# A helical minibinder against a Clp protease subunit

This site poses a problem of mixed chemistry. A target helix and the loop before it expose greasy side chains close to acids and bases, so a binder has to cover nonpolar surface without stranding charges. The target is the ATP-dependent Clp protease proteolytic subunit from Actinocatenispora, possibly just one domain of it. Every structure here is computed, and every verdict on binding comes from a prediction of the interface, with nothing measured.

Target sequence: MTATATARYGAWPGSTPEWQVPGGPTPGPGRPERRPAVSEAGVAPWLEQRMFEQQLVAVSGPVTAELASRVGSQLMTLDALAGPRGGRITMQVSSVDGDLSAAFALMDVLDLMRTPVRAVALGTVGGAALGVYAAATERVAYPHARFVVSEPRVDRLAGTADQVTLAAGAHLRLLEDLAVRLAERTGRTRAQIERELSDRHEMSATEAVEYGLVERLTSDDSGPAR

Starting binder: NAKKYAESSSLFRRQLKILDKILRNNLPNIEQVEEAVELAEKEFEELFDEKGIDFEDYKESFRRFEKRLLEELKEEFEKEQ

Folding the sequences together gives this model.
Amino acid sequence: MTATATARYGAWPGSTPEWQVPGGPTPGPGRPERRPAVSEAGVAPWLEQRMFEQQLVAVSGPVTAELASRVGSQLMTLDALAGPRGGRITMQVSSVDGDLSAAFALMDVLDLMRTPVRAVALGTVGGAALGVYAAATERVAYPHARFVVSEPRVDRLAGTADQVTLAAGAHLRLLEDLAVRLAERTGRTRAQIERELSDRHEMSATEAVEYGLVERLTSDDSGPAR
Amino acid sequence: NAKKYAESSSLFRRQLKILDKILRNNLPNIEQVEEAVELAEKEFEELFDEKGIDFEDYKESFRRFEKRLLEELKEEFEKEQ
Repeated sequence: MTATATARYGAWPGSTPEWQVPGGPTPGPGRPERRPAVSEAGVAPWLEQRMFEQQLVAVSGPVTAELASRVGSQLMTLDALAGPRGGRITMQVSSVDGDLSAAFALMDVLDLMRTPVRAVALGTVGGAALGVYAAATERVAYPHARFVVSEPRVDRLAGTADQVTLAAGAHLRLLEDLAVRLAERTGRTRAQIERELSDRHEMSATEAVEYGLVERLTSDDSGPAR
Repeated sequence: NAKKYAESSSLFRRQLKILDKILRNNLPNIEQVEEAVELAEKEFEELFDEKGIDFEDYKESFRRFEKRLLEELKEEFEKEQ
């Protein structure tokens, strides 16, 4: 495609690359593969490095321990490089769930940072990823982003009765902490948040602004581009 | 006060539902489930103590949950999954 504007790449090429248009010109069958390193969930390593150079990090795909470690290290490095006068770090979030413990590890990093972090939602943000999104200093969304206030999944637990029970207790504690965090950010009660997590409450980006989860849409920016 | 009790009752029910799912999905036999439920009651007591909520109000409800869970799973394990 084109290496033209980083601005079109702003928060990812979510705008209108020709290759995303159904029924448009179809390249010939001589296009067997896209990019060599895209088989992994999330962002290809070479693209991630280019984003990092622009103070952009990506939370794409399931929030796993690996993702939390990698993105956490990126955030801490950018924070250290920014120093006391700071800049702003942009964190793109497109993740429907993940491991709640991993999400909280990343939230701890975000809570300790001095440099402001602007979270930009695209695609869907749900489950454990809601905590990561909510931990950012500033929260915006693309107009077509969706939010699902949903209970994080509990992955299959292997082990004895003692191990399973201990893991269950730890999960319940983190789930409550998630609800508290969402309540604080939205101004809603903890009870309402807990109920909506259980009910899997889905919202458009506009509805998420009204809910208090999103501060504004990117289309509301007065700047020259989205 | 009545609003605070309604909130803690709602919390108890939601967390119990999650516990139920975890215990049913991750333990291989009734003996392990029996052991886990006993441990889980202690975990719930600690969780509620940490929040300043008196778990005494919920012990009977937890015991009813335990009885139902064990009865249902005993039937399921006997049917040979």

The binder has 81 residues, and all residues numbered above that belong to the target. Binder helix 1 runs past target V154, L172 and E194, a short loop places L27 near V164, and helix 2 follows the target helix from A161 to E176. Each variant is built on the running best and compared with it.

## The face around target T165 and L172

Q: What does I18→V/E43→I do to the starting design?

A: It comes out far ahead in the prediction and becomes the running best, so both changes carry forward. V18 still rests on L172 but no longer reaches E151. Position 43 trades a salt bridge with R173 for packing on T165 and L166, and L39 now also meets L166, although helix 2 loosens at A161. A nonpolar patch around L166 plausibly outweighs an exposed ion pair, but neither change is isolated.

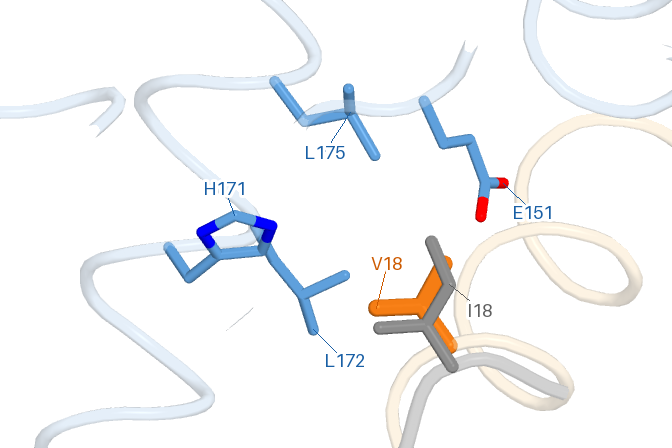
I18→V beside target E151, H171, L172 and L175, with the old side chain gray, the new one orange and target residues blue. Throughout, dashed lines are the polar contacts of just the one model drawn; the description keeps to bonds found in a majority of the models.

Q: How does Q32→Y/A40→L fare?

A: The pair is predicted to be very harmful, and the binder cannot be placed with confidence. Q32 only grazes A161, as A40 does T165. Such light contact may mean there is little room for anything bulkier.

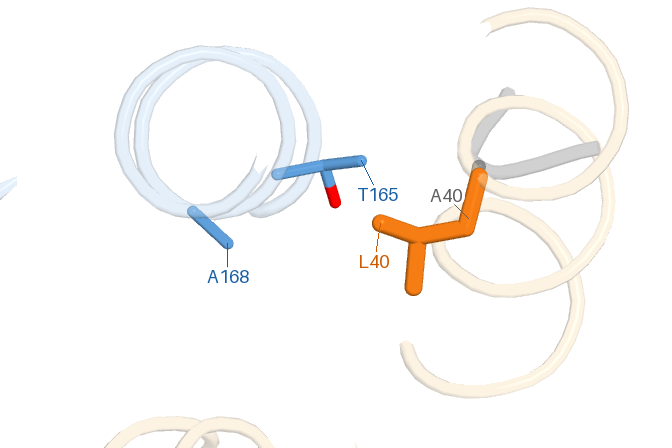
A40→L near target T165 and A168.

Q: What follows from L11→M/Q15→D/L23→I, all in helix 1?

A: This variant is predicted to be harmless but no better, and the running best stays. M11 reaches E176 and makes a backbone hydrogen bond to E194, while D15 lies on L172 as glutamine did. I23 loses a faint touch on V164 and T165. Nearby, S10 gains a hydrogen bond to E194, yet the added contacts bring no net benefit.

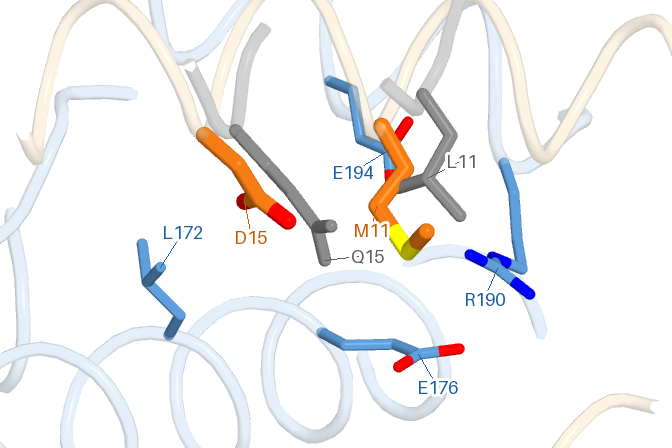
L11→M and Q15→D with target L172, E176, R190 and E194.

Q: And K21→R/I43→W?

A: The prediction comes out about level, so neither is kept. R21 preserves the salt bridge with E151. W43 leaves T165 and L166 for G169, L172 and R173, while the L39–L166 and F44–L172 contacts and the R14–E194 salt bridge disappear. The large ring seems to exchange one set of contacts for another.

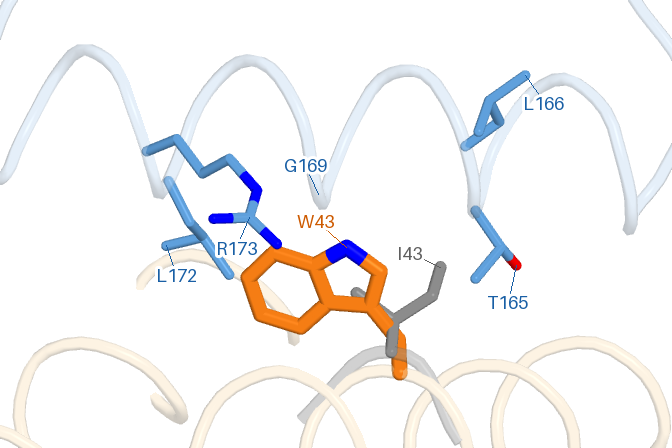
I43→W among target T165, L166, G169, L172 and R173.

Q: What is the effect of V18→I/L39→G/K51→R?

A: It is predicted to be neutral and is set aside. I18 regains E151, whereas G39 gives up nearly all of leucine's packing. R51 pairs with both E176 and E194 but approaches the like-charged R190. Gains may be masking losses. That isoleucine can return at 18 hints that I43 matters more than V18, without proving it.

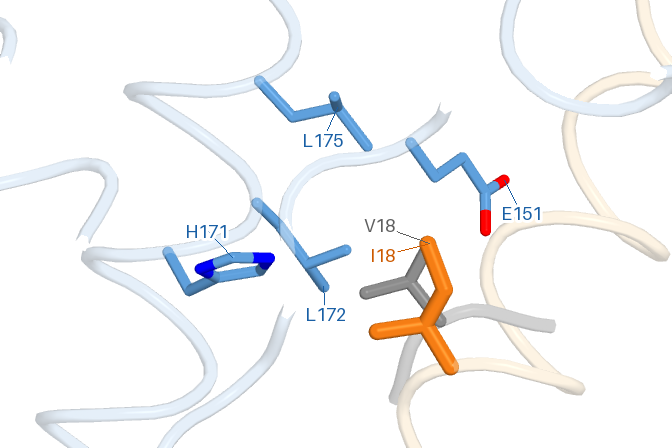
V18→I beside target E151, H171, L172 and L175.

Q: Where does Q15→S/K17→N/L39→M land?

A: It lands far behind in the prediction. S15 still meets L172, M39 covers D162, T165 and L166 just as leucine did, and N17 loses only a glancing contact with S198. The contacts do not explain a drop this large.

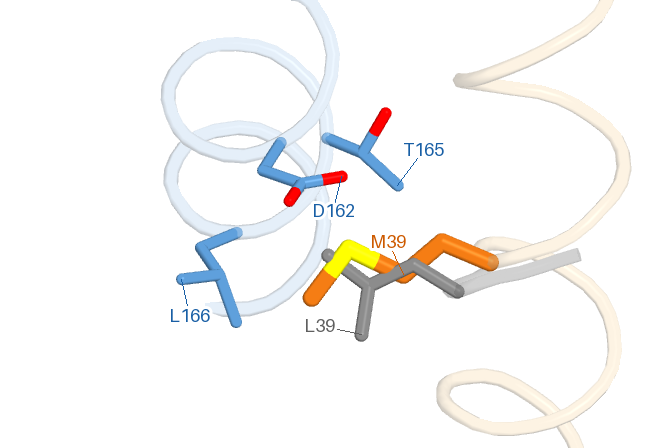
L39→M against target D162, T165 and L166.

## The binder's turn and the target's loop

Q: What happens with N26→S/A36→L/L47→D?

A: The combination is predicted to be severely harmful, leaving no reliable bound arrangement. In the running best, N26 hydrogen-bonds to the backbone of L157, A36 sits lightly by A161 and T165, and L47 covers L172 and R173. Crowding at 36 is one possible cause, but this variant cannot separate the changes.

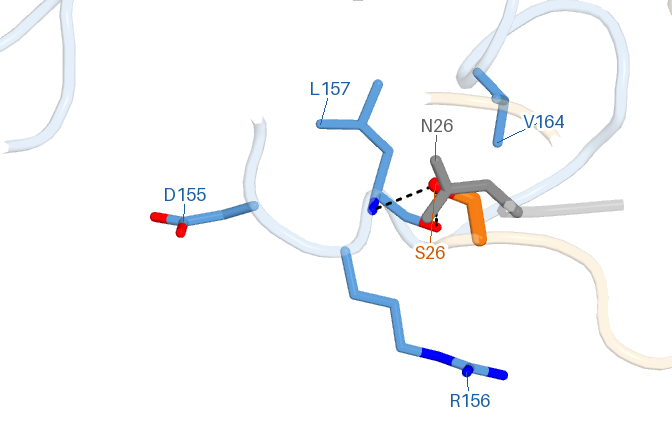
N26→S near target D155, R156, L157 and V164.

Q: How about N26→I/L39→N/A40→H?

A: This falls far behind in the prediction, with the binder's placement uncertain. Isoleucine has no side-chain group to bond to the L157 backbone, asparagine puts a polar amide where leucine packed, and histidine adds bulk beside T165. Any of these could contribute.

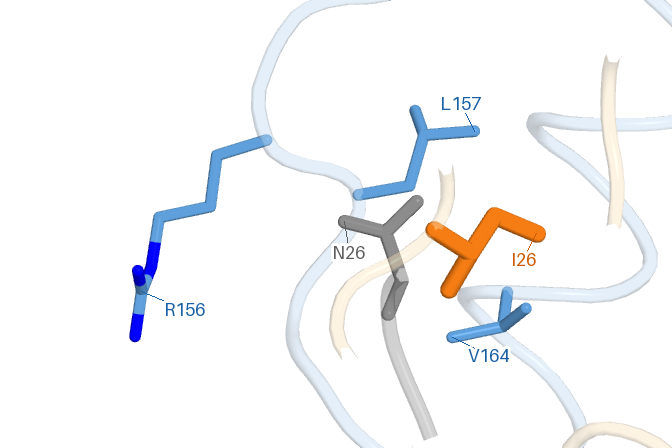
N26→I near target R156, L157 and V164.

Q: What comes of K17→T/A36→H/I43→N?

A: Great harm is predicted, and no trustworthy complex emerges. K17 had merely brushed S198. N43 removes the nonpolar side chain that covered T165 and L166, and H36 again enlarges an alanine facing the target, so both are reasonable suspects.

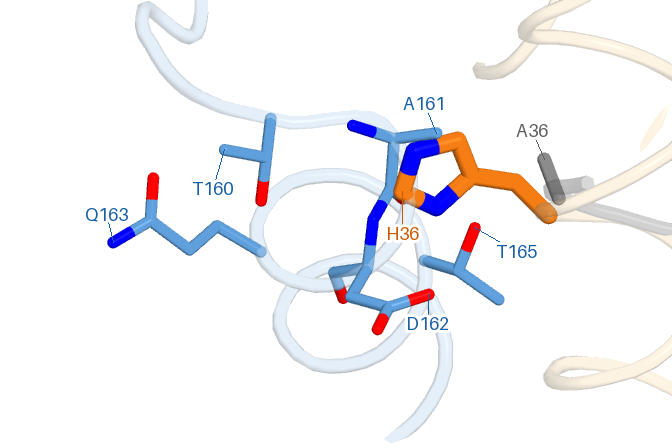
A36→H, with the variant laid onto the earlier design's pose, near target T160, A161, D162, Q163 and T165.

Q: What do the aromatic changes Q15→F/L27→Y do?

A: They come out far behind in the prediction, and the model cannot settle how the chains meet. Q15 lay against L172, and L27 against A161 and V164. A rigid ring may fit poorly at either spot, however greasy the neighbors are.

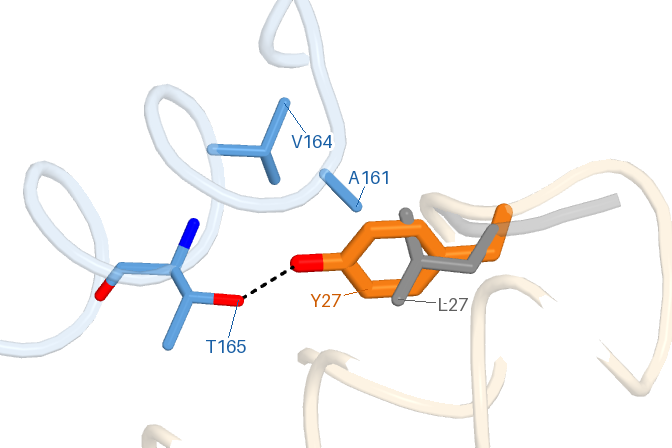
L27→Y near target A161, V164 and T165.

## Helix 2 from target D162 to E176

Q: How does L39→A/K51→N compare?

A: It is predicted to be plainly harmful. A39 keeps T165 but loses D162 and L166, and I43 also slips off L166. N51 replaces the E176 salt bridge with hydrogen bonds to E176 and R190. Since glycine at 39 was tolerated alongside R51, lost packing alone is an incomplete explanation, and the two losses may add up.

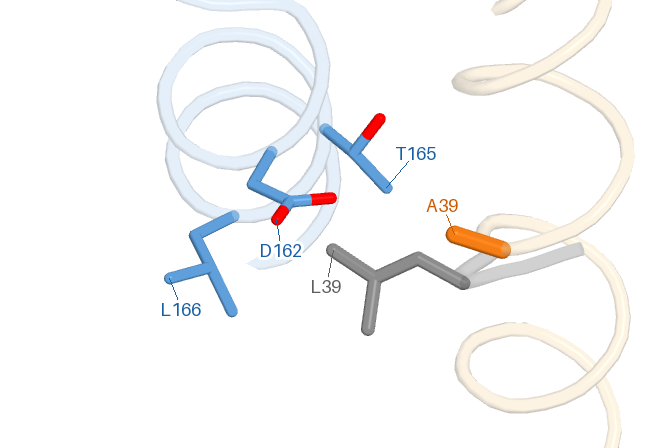
L39→A beside target D162, T165 and L166.

Q: What about I30→L/A40→M?

A: The prediction puts it far behind. Position 30 has no lasting contact with the target in either form, while M40 gains packing on T165 and A168. Those contacts do not account for the loss. Every enlargement of A40 has fared badly, which suggests a tight space, though an effect of L30 on the binder's fold remains possible.

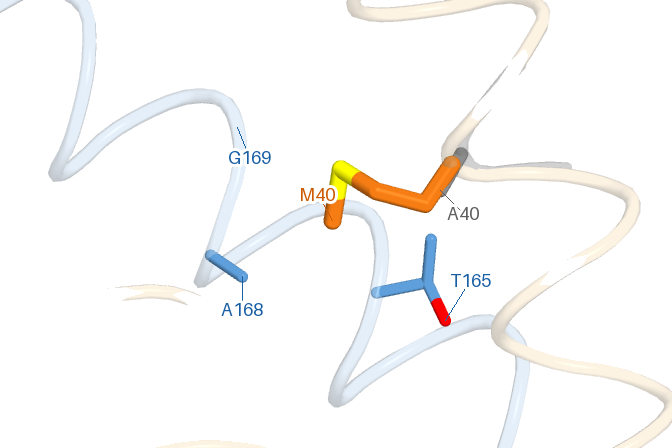
A40→M near target T165, A168 and G169.

Q: What results from L39→K/E50→D?

A: This variant comes out behind in the prediction. K39 forms a salt bridge with D162 but abandons T165 and L166. D50, one carbon shorter than glutamate, no longer holds R173. The new ion pair apparently fails to repay the combined losses.

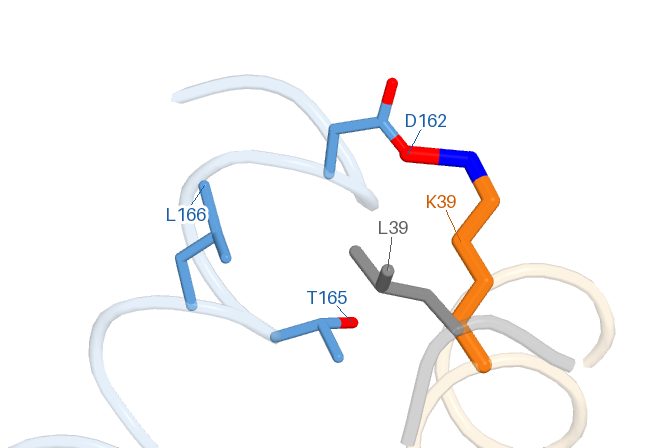
L39→K beside target D162, T165 and L166.

## Both ends of the interface

Q: How does R14→N/L27→H perform?

A: It is predicted to be very harmful, with no dependable docking. Asparagine lacks the length and charge that pair R14 with E194, and histidine is a more polar partner for A161 and V164 than leucine. The changes affect opposite ends of the site, and their shares are unknown.

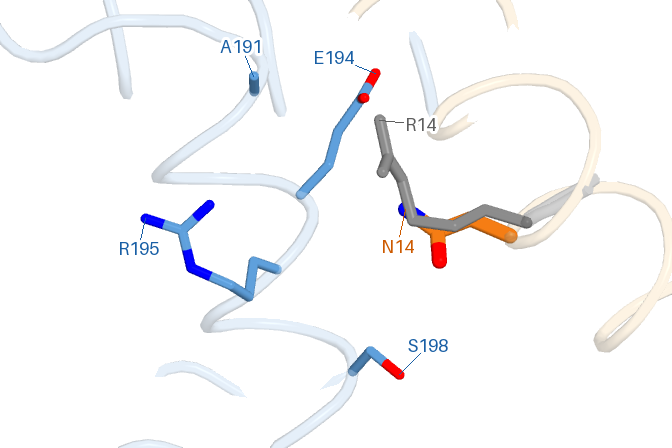
R14→N near target A191, E194, R195 and S198.

Q: What does N26→M/Q32→I bring?

A: It finishes far behind in the prediction. M26 keeps V164 but loses both the packing and the backbone hydrogen bond at L157. I32 and its neighbors settle onto A161, while the Q15–L172 and L39–L166 contacts vanish. As with I26, the missing hydrogen bond is a plausible cost.

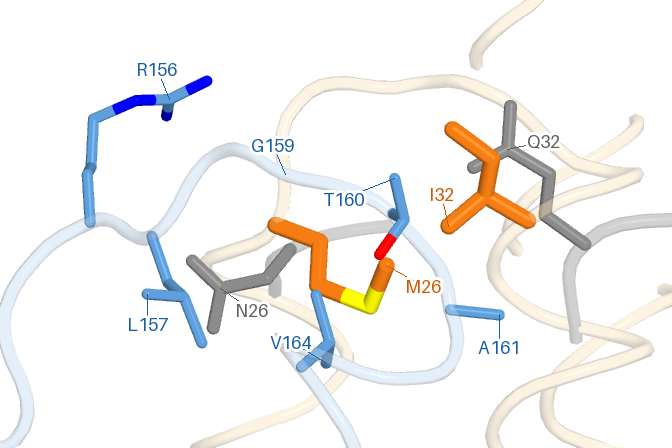
N26→M and Q32→I with target R156, L157, G159, T160, A161 and V164.

Q: What is the outcome of L11→S/L47→D/K51→H?

A: The set is predicted to be harmless, without displacing the running best. S11 hydrogen-bonds to R190 and E194. D47 retains only a faint contact with R173, and the E50–R173 and K51–E176 salt bridges both go. The new bonds may compensate. Evidently D47 need not be ruinous, which shifts suspicion for its earlier result toward S26 or L36.

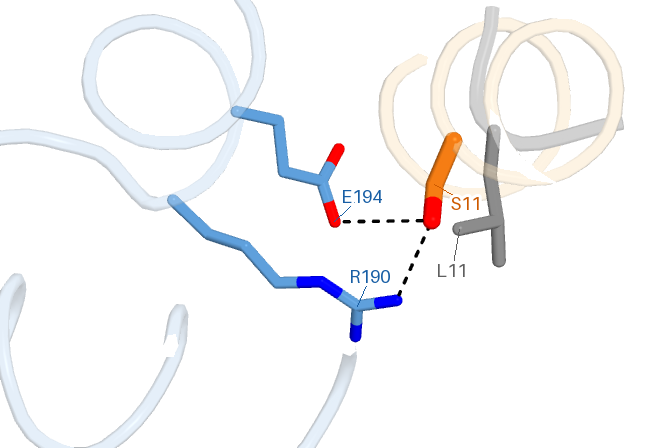
L11→S beside target R190 and E194.

Q: How does N25→L/N26→S/L47→M fare?

A: It is predicted to be plainly helpful and becomes the running best. L25 packs on V154, where asparagine had no stable contact. S26 keeps the L157 backbone hydrogen bond, and M47 covers L172 and R173 as leucine did. K21 also gains V154, and I22 gains L157. Fuller coverage of the target loop is a likely reason, though no change is isolated. With S26 and D47 each tolerated elsewhere, L36 is the leading suspect in the variant that combined them.

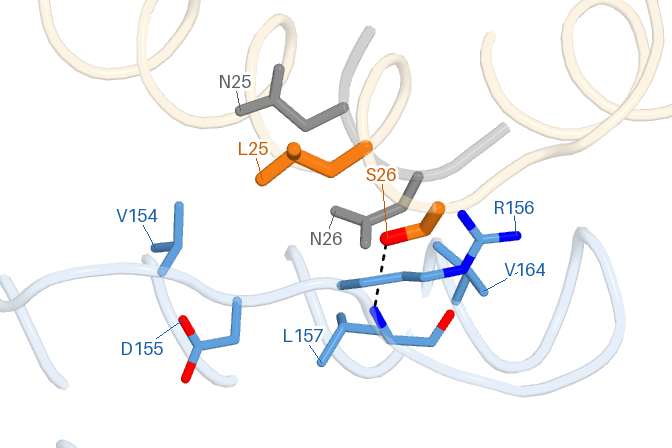
N26→S and N25→L with target V154, D155, R156, L157 and V164.

## What the target wants

The best design overall carries I18→V/N25→L/N26→S/E43→I/L47→M. It comes out far ahead of the start in the prediction, with a confidently modelled interface.

Final binder: NAKKYAESSSLFRRQLKVLDKILRLSLPNIEQVEEAVELAEKIFEEMFDEKGIDFEDYKESFRRFEKRLLEELKEEFEKEQ

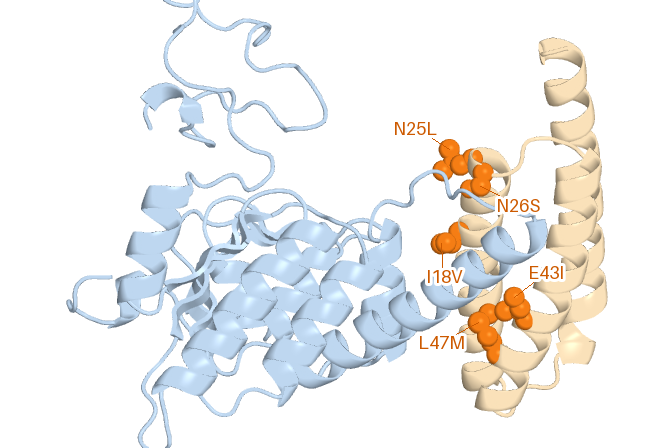
The whole final complex, with the target pale blue, the binder pale orange and side chains that differ from the start as orange spheres.

The predictions favor a continuous nonpolar strip. Binder I22, L25 and L27 cover target V154, L157 and V164; L39 and I43 cover T165 and L166; and V18, F44 and M47 gather on L172. Position 26 appears to need a small polar side chain, serine or asparagine, that can bond to the L157 backbone. At the rim, the best design pairs R14 with E194, E50 with R173 and K51 with E176, although each pair is lost in some variant without net harm.

The predictions disfavor enlarging A36 or A40, putting a ring at 27, placing a nonpolar residue at 26, and replacing K17 or Q32 with the residues tried. They also lean toward a hydrophobic side chain over a polar one at 43. Because every variant combines changes, these preferences are inferences from patterns rather than separate tests of each position.